The target is a carrier domain-containing protein from Rhodobacterales.

Target sequence (residues named without a prefix): MPENTVSDQAMRAFLRSSVARIAKRPVEEIDDETPIQDYGLTSLEVVILSGSLEDEFGLEIDPALVFEFRTIDLVCERLAGDRG

Starting antibody Fv (heavy chain H: and light chain L:, each numbered sequentially): VH: EVQLVQSGAEVKKPGESLNISCKASGYIRTRLYIAWVRQLPGKGLEWMGIITVDSSDIRYSPSFQGQVTISADKSISTAYLQWRSLKASDSAVYYCARFARSRVRFDLWGRGTLVTVSS VL: QSVLTQPPSVSGAPGQRVTISCAGSSSNTGGIEFFYWYQQLPGTAPKLLIYGDDQRPSGVPDRFSGSKSGTSASLAITGLQAEDEADYYCQSLKVSSSITSVFGTGTKVTVL

This is the structural model for those sequences.
């Protein structure tokens, strides 16, 4: 099994749970293809989300990446490309 | 639980070198971002720059680029502010502060290091 | 280049409302900008009052409030008390892959 596939699953799970917590929704309602801000996150909360992702995985993340790619799916794809 | 412990006050002469420190003590789980802030006597706060202690990546304020050196030793969770040749105009209090990216704020401040440079 | 201008001083009687402006100029693109406010008593490190434009950390009374309008920010202090006499600084922070910042010029609040 590729290590990137396992790491990607962990990152997606973390993002779903983090968005759910911030948006105050059950994690089951968080969809990887829905824009993160459609759950009602403010710009400050999106930057907090990017910082939480950075802290969890030891990455350096430009918060603009979350605004640009908008969804959990696209954010994770972009980050996998950077780690390539 | 985390504290920023700054090195003690310094009395120096112009032309002398100086290295002051800011140690993050306590349990540190995340990347450590330490900024330096200068306050001249009777004046306001001035942003000098920030270092990611873990990677030693540095961003200087344009006003301080080339004037001081910011560095770090990640093995002891410590950031440094260094002068090769002090000037009397360097007399100030120097604060360090930790930036928490997941809280988007400076959530810890050191007590400051008083540097006095006089003939 | 970013410049954050504050009035040098503001005063009010106990119980009154004072506001402190923090006037910024247009900043470049490429970072998300937030405003912060600090209180500084003589001989002490700055104390955070407001982060992320309008958020209060735990332990800061709700009589302190922040707001942002365009490239400018404002701090309001209601129910002014003698212990509010201090220096106040705004800070602009841009968060990207790196962190850049500038402090405002500072405001002395005097309680009459």
């Amino acid at each position: 099994m590729p290590e990137n596939t396992v790491s990607d699953q962990a990152m997606r799970a973390f993002l779903r749970s983090s968005v759910a917590r911030i948006a105050k929704r059950p994690v089951e309602e968080i969809d990887d293809e829905t824009p993160i801000q459609d759950y009602g996150l403010t710009s400050l909360e999106v930057v907090i989300l990017s910082g939480s992702l950075e802290d969890e995985f030891g990455l350096e993340i430009d918060p603009a990446l979350v605004f640009e790619f908008r969804t959990i799916d696209l954010v994770c794809e972009r980050l996998a490309g950077d780690r390539g | 639980e985390v504290q920023l412990v700054q090195s003690g006050a310094e009395v120096k002469k112009p032309g002398e070198s100086l290295n002051i420190s800011c140690k993050a003590s306590g349990y540190i789980r995340t990347r450590l971002y330490i900024a330096w802030v200068r306050q001249l006597p009777g004046k306001g706060l001035e942003w000098m720059g920030i270092i990611t202690v873990d990677s030693s990546d540095i961003r200087y304020s344009p006003s301080f680029q080339g004037q001081v050196t910011i560095s770090a030793d990640k093995s002891i969770s410590t950031a440094y502010l260094q002068w090769r040749s002090l000037k009397a105009s360097d007399s100030a209090v120097y604060y360090c502060a930790r930036f928490a990216r997941s809280r988007v704020r400076f959530d810890l401040w050191g007590r400051g290091t008083l540097v006095t440079v006089s003939s | 280049q970013s410049v954050l201008t504050q009035p040098p001083s503001v005063s009010g009687a106990p119980g009154q409302r004072v506001t402190i402006s923090c006037a910024g100029s247009s900043s470049n693109t490429g970072g998300i900008e937030f405003f912060y406010w600090y209180q500084q008593l003589p001989g002490t490190a700055p104390k955070l009052l407001i982060y992320g434009d309008d958020q209060r950390p735990s332990g800061v009374p709700d009589r302190f409030s922040g707001s942002k309008s365009g490239t400018s920010a404002s701090l309001a202090i209601t129910g002014l008390q003698a212990e509010d006499e201090a220096d106040y600084y705004c800070q602009s922070l841009k968060v990207s892959s790196s962190i850049t910042s500038v402090f405002g010029t500072g405001t002395k609040v005097t309680v009459l």

All structures and binding changes here are computed predictions, not measurements.

Should a design with lysine in place of H:Thr30, asparagine in place of H:Thr52 and tyrosine in place of H:Ser55 bind worse than the starting template?

Prediction: Yes, worse. H:Lys30 rests against Asp55 as threonine did, and the other new side chains only graze Glu60. H:Tyr33 loses its hydrogen bond to Glu54, which may explain the decline.

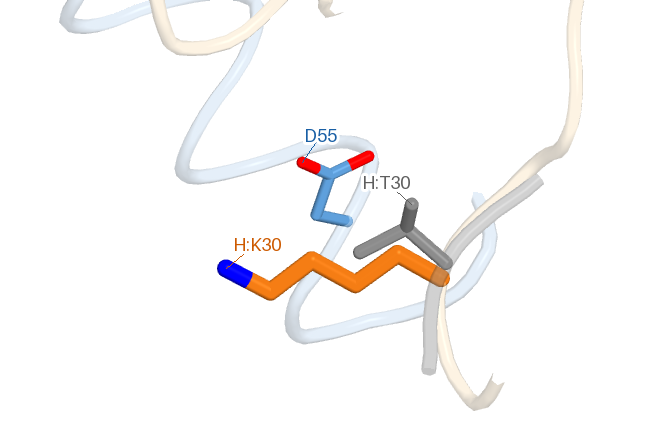
Lysine in place of H:Thr30 beside Asp55, with the old side chain gray, the new one orange and target residues blue. Only one of the repeated predictions is pictured each time, with dashes for its possible hydrogen bonds; the discussion ignores those that don't recur across predictions.

Does putting tyrosine in place of L:Phe34, valine in place of L:Tyr51 and tyrosine in place of L:Val95 hurt binding?

Prediction: Yes, badly. In the template, L:Phe34 lies against Ser43, Leu44 and Val47, and L:Val95 against Val47 and Pro63. The mutant cannot be placed reliably on the target, so disruption of this largely nonpolar patch is only a guess.

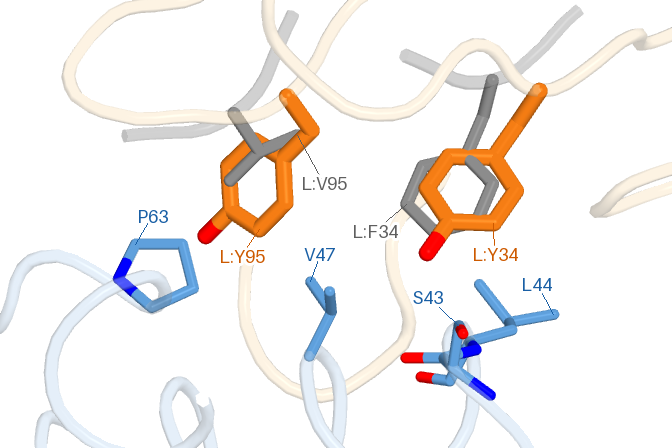
Tyrosines in place of L:Phe34 and L:Val95, with Ser43, Leu44, Val47 and Pro63.

What is the expected outcome of asparagine in place of H:Asp57 and phenylalanine in place of L:Tyr51?

Prediction: Probably diminished binding. H:Asn57 removes a negative charge near Glu60, and framework residue L:Phe51 settles against Leu44, which tyrosine only brushed. Both look helpful, so the contacts do not explain the result.

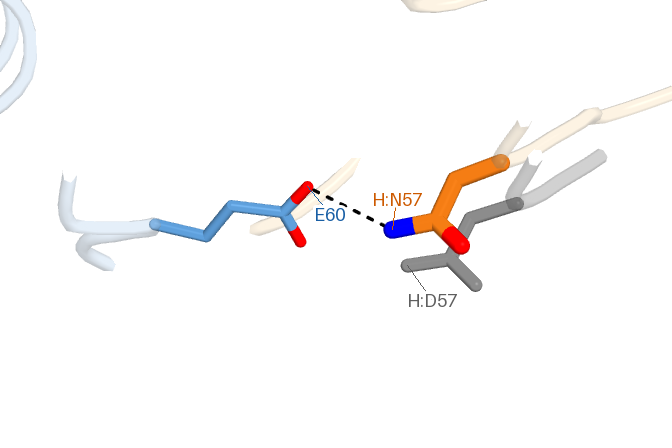
Asparagine in place of H:Asp57, near Glu60.

Would leucine in place of H:Arg101, isoleucine in place of H:Arg103 and arginine in place of L:Ser97 raise or lower binding?

Prediction: Raise it, most likely, and this design becomes the template. In CDR-H3, H:Leu101 trades a Glu54 salt bridge and a hydrogen bond to the Ile61 backbone for packing against Gly51 and Pro63. H:Ile103 and L:Arg97 make only light contact, but CDR-L3 gains packing at Pro63 and Ala64 and a backbone hydrogen bond from L:Ser96 to Ala64. Nonpolar fit may outweigh the lost charge pair.

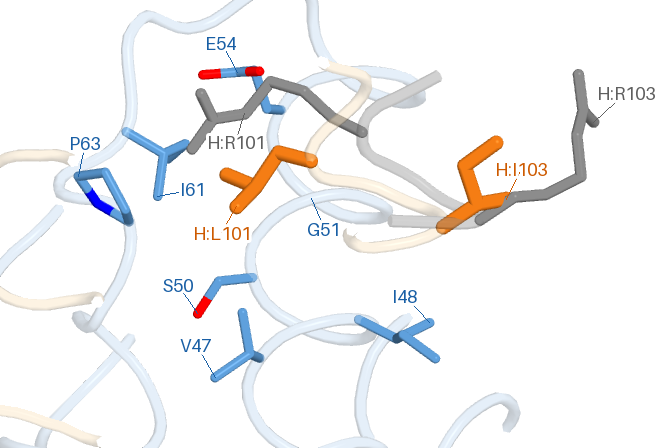
Leucine in place of H:Arg101 and isoleucine in place of H:Arg103, with Ile48, Gly51, Glu54 and Pro63.

Good or bad for binding: asparagine in place of H:Thr52, aspartate in place of L:Ile32 and leucine in place of L:Arg97?

Prediction: Very bad. H:Asn52 gains a hydrogen bond to Glu60, but L:Asp32 gives up isoleucine's contact with Phe67, L:Leu97 finds no steady partner, and CDR-L3 loses its recent gains. A carboxylate probably suits the Phe67 surface poorly.

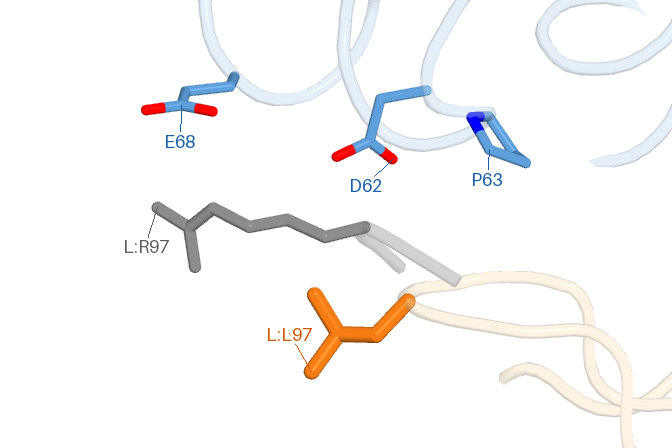
Leucine in place of L:Arg97, with Asp62, Pro63 and Glu68.

Should restoring arginine in place of H:Leu101 and serine in place of L:Arg97 weaken binding?

Prediction: Yes, it is weaker than the template's. H:Arg101 recovers its bonds to Glu54 and Ile61, and L:Ser97 meets Asp62 again. However, leucine's packing disappears and H:Arg31 loses its own Glu54 salt bridge, suggesting that the arginines compete.

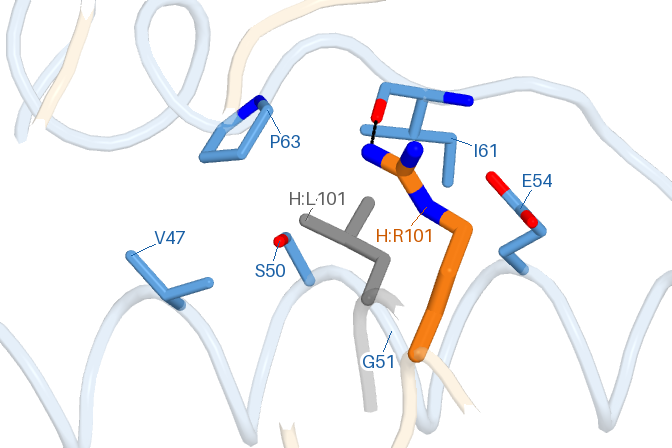
Arginine in place of H:Leu101, with Gly51, Glu54, Ile61 and Pro63.

Does binding suffer with methionine in place of H:Leu101, isoleucine in place of H:Val104 and lysine in place of L:Arg97?

Prediction: Yes, severely. Both heavy-chain positions keep their partners and L:Lys97 stays peripheral, while L:Val95 loses Val47. The new shapes may fit less well, but such small contact changes do not explain so large a drop.

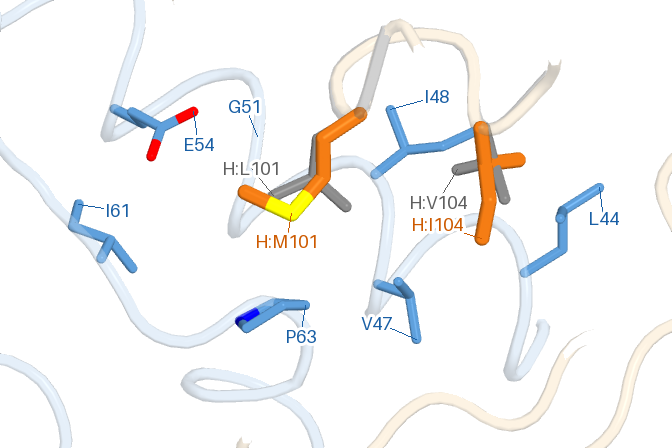
Methionine in place of H:Leu101 and isoleucine in place of H:Val104, with Leu44, Val47, Ile48, Gly51 and Pro63.

What should follow from leucine in place of H:Tyr33 and aspartate in place of L:Ile32?

Prediction: Probably much weaker binding. H:Tyr33 hydrogen-bonds to Glu54 and L:Ile32 leans on Phe67, whereas neither replacement holds a steady contact. Losing a polar and a nonpolar anchor together is the likely cause.

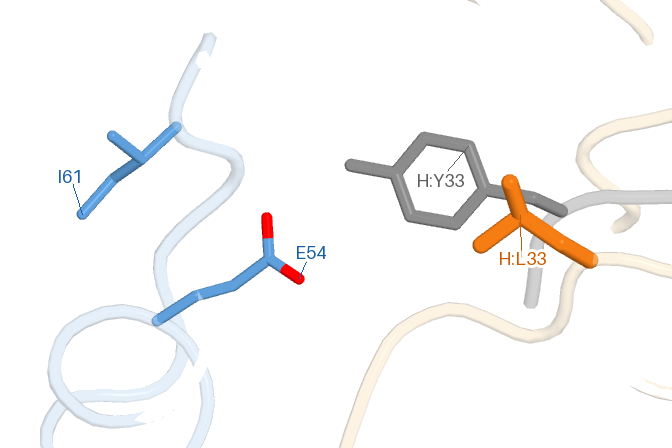
Leucine in place of H:Tyr33, with Glu54 and Ile61.

Would arginine in place of H:Tyr33 and alanine in place of L:Val95 raise or lower binding?

Prediction: Raise it, most likely, so both mutations enter the template. In CDR-H1, H:Arg33 replaces tyrosine's hydrogen bond to Glu54 with a salt bridge, taking over from H:Arg31. The smaller L:Ala95 keeps only Val47, while H:Thr52 gains Glu60 and H:Leu101 gains Val47. Charge pairing and reduced bulk may both contribute.

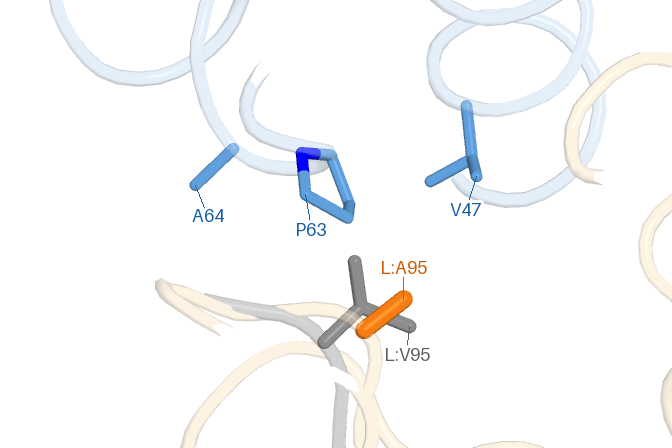
Alanine in place of L:Val95, with Val47, Pro63 and Ala64.

Good or bad for binding: tyrosine in place of H:Arg33, tyrosine in place of L:Ser96 and phenylalanine in place of L:Ile99?

Prediction: Bad. H:Tyr33 reduces the Glu54 salt bridge to a hydrogen bond, L:Tyr96 exchanges a backbone hydrogen bond for packing against Ala64 and Phe67, and L:Phe99 loses touch with Pro63. These losses apparently outweigh a new salt bridge from L:Arg97 to Glu68.

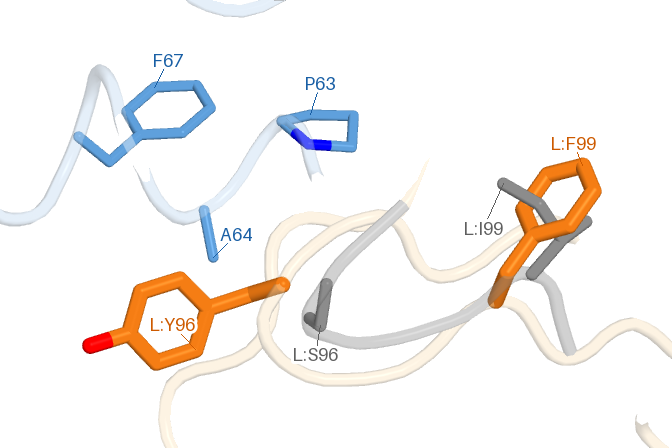
Tyrosine in place of L:Ser96 and phenylalanine in place of L:Ile99, with Pro63, Ala64 and Phe67.

Should a design with lysine in place of H:Ala100 and glutamine in place of L:Ser96 bind worse than the template?

Prediction: No, better, and it becomes the template. L:Gln96 gives up the backbone bond to Ala64 but lies against that residue and reaches far enough to hydrogen-bond to Glu68. L:Ile32 gains Val47, and L:Tyr51 gains Leu44. H:Lys100 only skims Asp55, though its charge may suit this acidic surface.

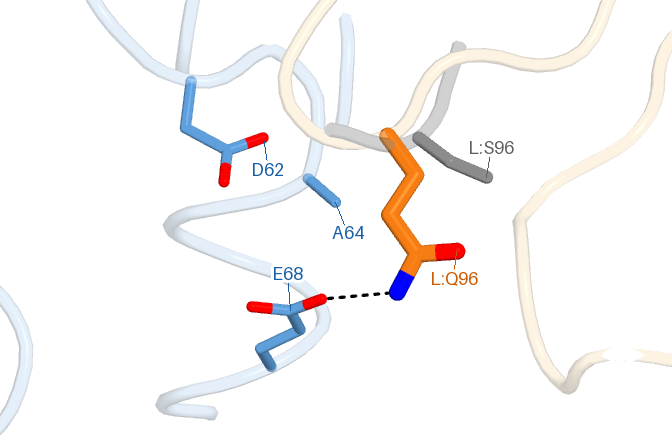
Glutamine in place of L:Ser96, with Asp62, Ala64 and Glu68.

Do threonine in place of H:Arg31 and isoleucine in place of H:Leu101 hurt binding?

Prediction: No, binding is essentially unchanged, and the template stays. H:Thr31 covers less surface than arginine but keeps the hydrogen bond to the Leu59 backbone and adds one to Glu54. H:Ile101 retains Gly51 and Pro63 and adds Val47, so the main roles seem preserved.

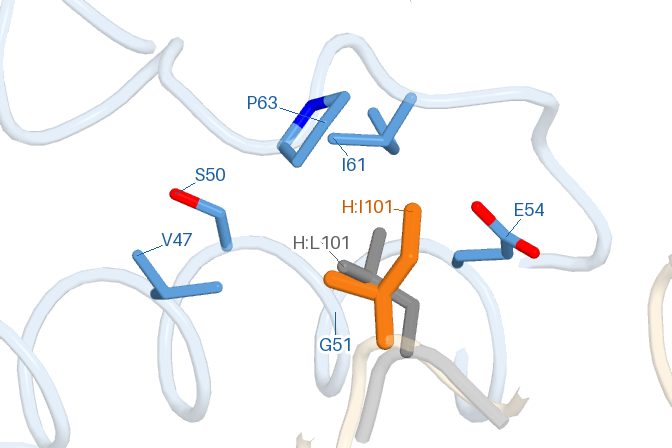
Isoleucine in place of H:Leu101, with Val47, Gly51 and Pro63.

What is the expected outcome of arginine in place of H:Leu101, leucine in place of H:Val104 and isoleucine in place of L:Ala95?

Prediction: Probably greatly diminished binding. H:Arg101 pairs with Glu54 and L:Ile95 meets Val47, but H:Leu104 loses Val47, and light-chain contacts with Ser43, Leu44 and Ala64 drop away. The added bulk may crowd the interface.

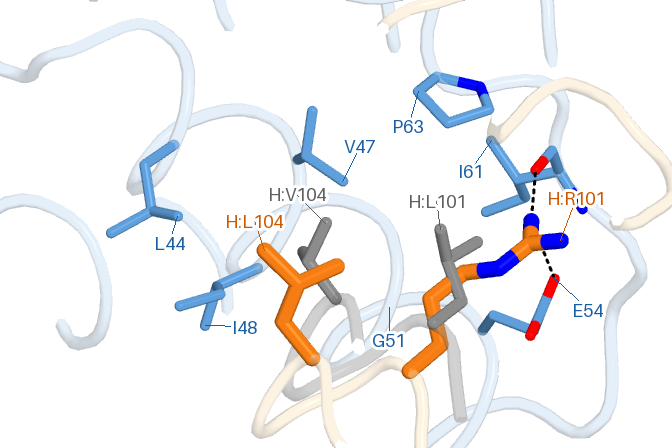
Arginine in place of H:Leu101 and leucine in place of H:Val104, with Leu44, Val47, Ile48 and Glu54.

Would tyrosine in place of H:Arg33 and glutamate in place of L:Ile32 raise or lower binding?

Prediction: Lower it, most likely. L:Glu32 leaves Val47, Ala64 and Phe67 for Ser43, consistent with a charge avoiding a nonpolar patch. The H:Arg33 salt bridge also goes, as do hydrogen bonds to Glu60 and Glu68.

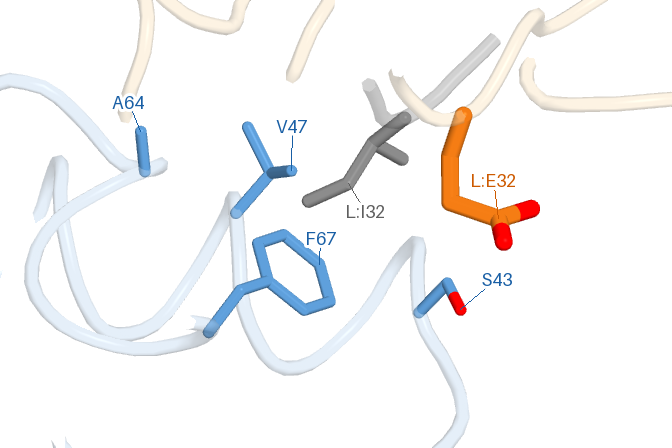
Glutamate in place of L:Ile32, with Ser43, Val47, Ala64 and Phe67.

Good or bad for binding: arginine in place of H:Leu101 and proline in place of H:Val104?

Prediction: Very bad. H:Arg101 packs broadly and pairs with Glu54, yet H:Pro104 loses Val47, and L:Ile32 loses both Val47 and Ala64. Proline's rigid backbone may distort CDR-H3, although arginine could share the blame.

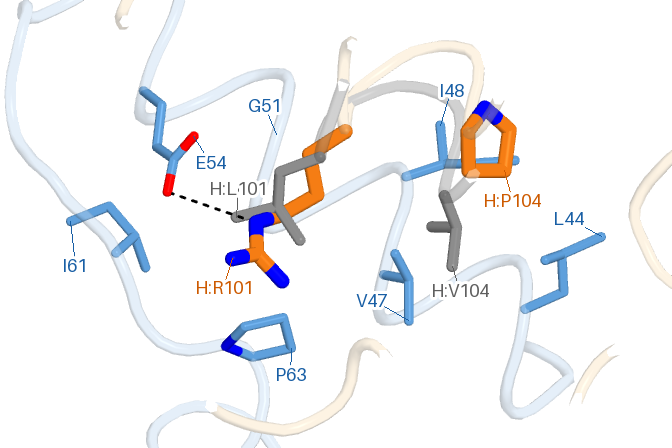
Arginine in place of H:Leu101 and proline in place of H:Val104, with Leu44, Val47, Ile48 and Glu54.

Should lysine in place of H:Leu101 and valine in place of L:Ile99 make binding worse?

Prediction: Yes, worse than the template. H:Lys101 bonds to Glu54 and the Ile61 backbone, but neither new residue keeps its predecessor's contact with Pro63. Uncovering that nonpolar ring may cost more than the salt bridge returns.

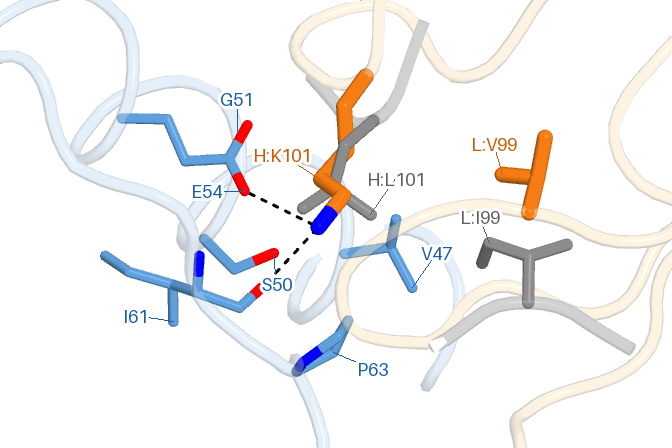
Lysine in place of H:Leu101 and valine in place of L:Ile99, with Glu54, Ile61 and Pro63.

Does binding suffer with arginine in place of H:Leu101 and valine in place of L:Ala95?

Prediction: Yes, greatly. H:Arg101 leaves Pro63 for Glu54 and Ile61, and L:Val95 makes only glancing contact, as alanine did. L:Ile32 and L:Gln96 lose Ala64, and L:Tyr51 loses Leu44, suggesting that the larger residues displace the light chain.

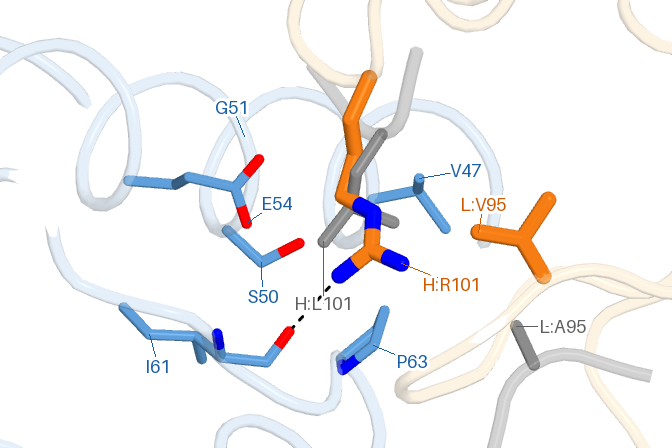
Arginine in place of H:Leu101 and valine in place of L:Ala95, with Val47, Glu54, Ile61 and Pro63.

What should follow from valine in place of L:Phe34 and glutamate in place of L:Ala95?

Prediction: Probably far weaker binding. Where the phenylalanine ring spans Ser43, Leu44 and Val47, L:Val34 hardly reaches Leu44. L:Glu95 brings a charge near nonpolar Val47 and Pro63, which probably adds to the cost.

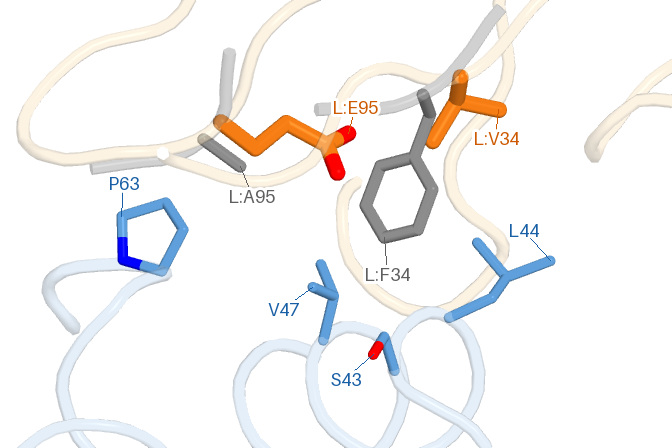
Valine in place of L:Phe34 and glutamate in place of L:Ala95, with Ser43, Leu44, Val47 and Pro63.

The best design, predicted to bind far better than the start, carries H:Arg33, H:Lys100, H:Leu101, H:Ile103, L:Ala95, L:Gln96 and L:Arg97.

Its sequence: VH: EVQLVQSGAEVKKPGESLNISCKASGYIRTRLRIAWVRQLPGKGLEWMGIITVDSSDIRYSPSFQGQVTISADKSISTAYLQWRSLKASDSAVYYCARFKLSIVRFDLWGRGTLVTVSS VL: QSVLTQPPSVSGAPGQRVTISCAGSSSNTGGIEFFYWYQQLPGTAPKLLIYGDDQRPSGVPDRFSGSKSGTSASLAITGLQAEDEADYYCQSLKAQRSITSVFGTGTKVTVL

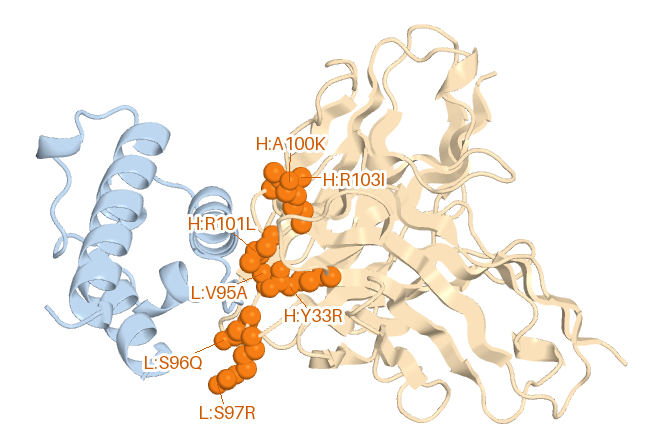
The final complex, with the target pale blue, the binder pale orange and side chains that differ from the start as orange spheres.

Because the mutations come in groups, each position's preference is an inference. The predictions favor closely fitted nonpolar side chains at the core: leucine or isoleucine at H:101 against Gly51 and Pro63, H:Val104 against Leu44, Val47 and Ile48, L:Phe34 over Leu44 and Val47, L:Ile32 at Phe67 and L:Ile99 at Pro63, with a small residue at L:95. Around this core they favor polar partners: H:Arg33 for Glu54, H:Ser102 for Asp55, L:Gln96 for Glu68, and arginine or threonine at H:31 for the Leu59 backbone.

They disfavor acidic residues at L:32 or L:95, a positive charge at H:101 despite its salt bridge, and even conservative replacements for H:Val104 or L:Phe34.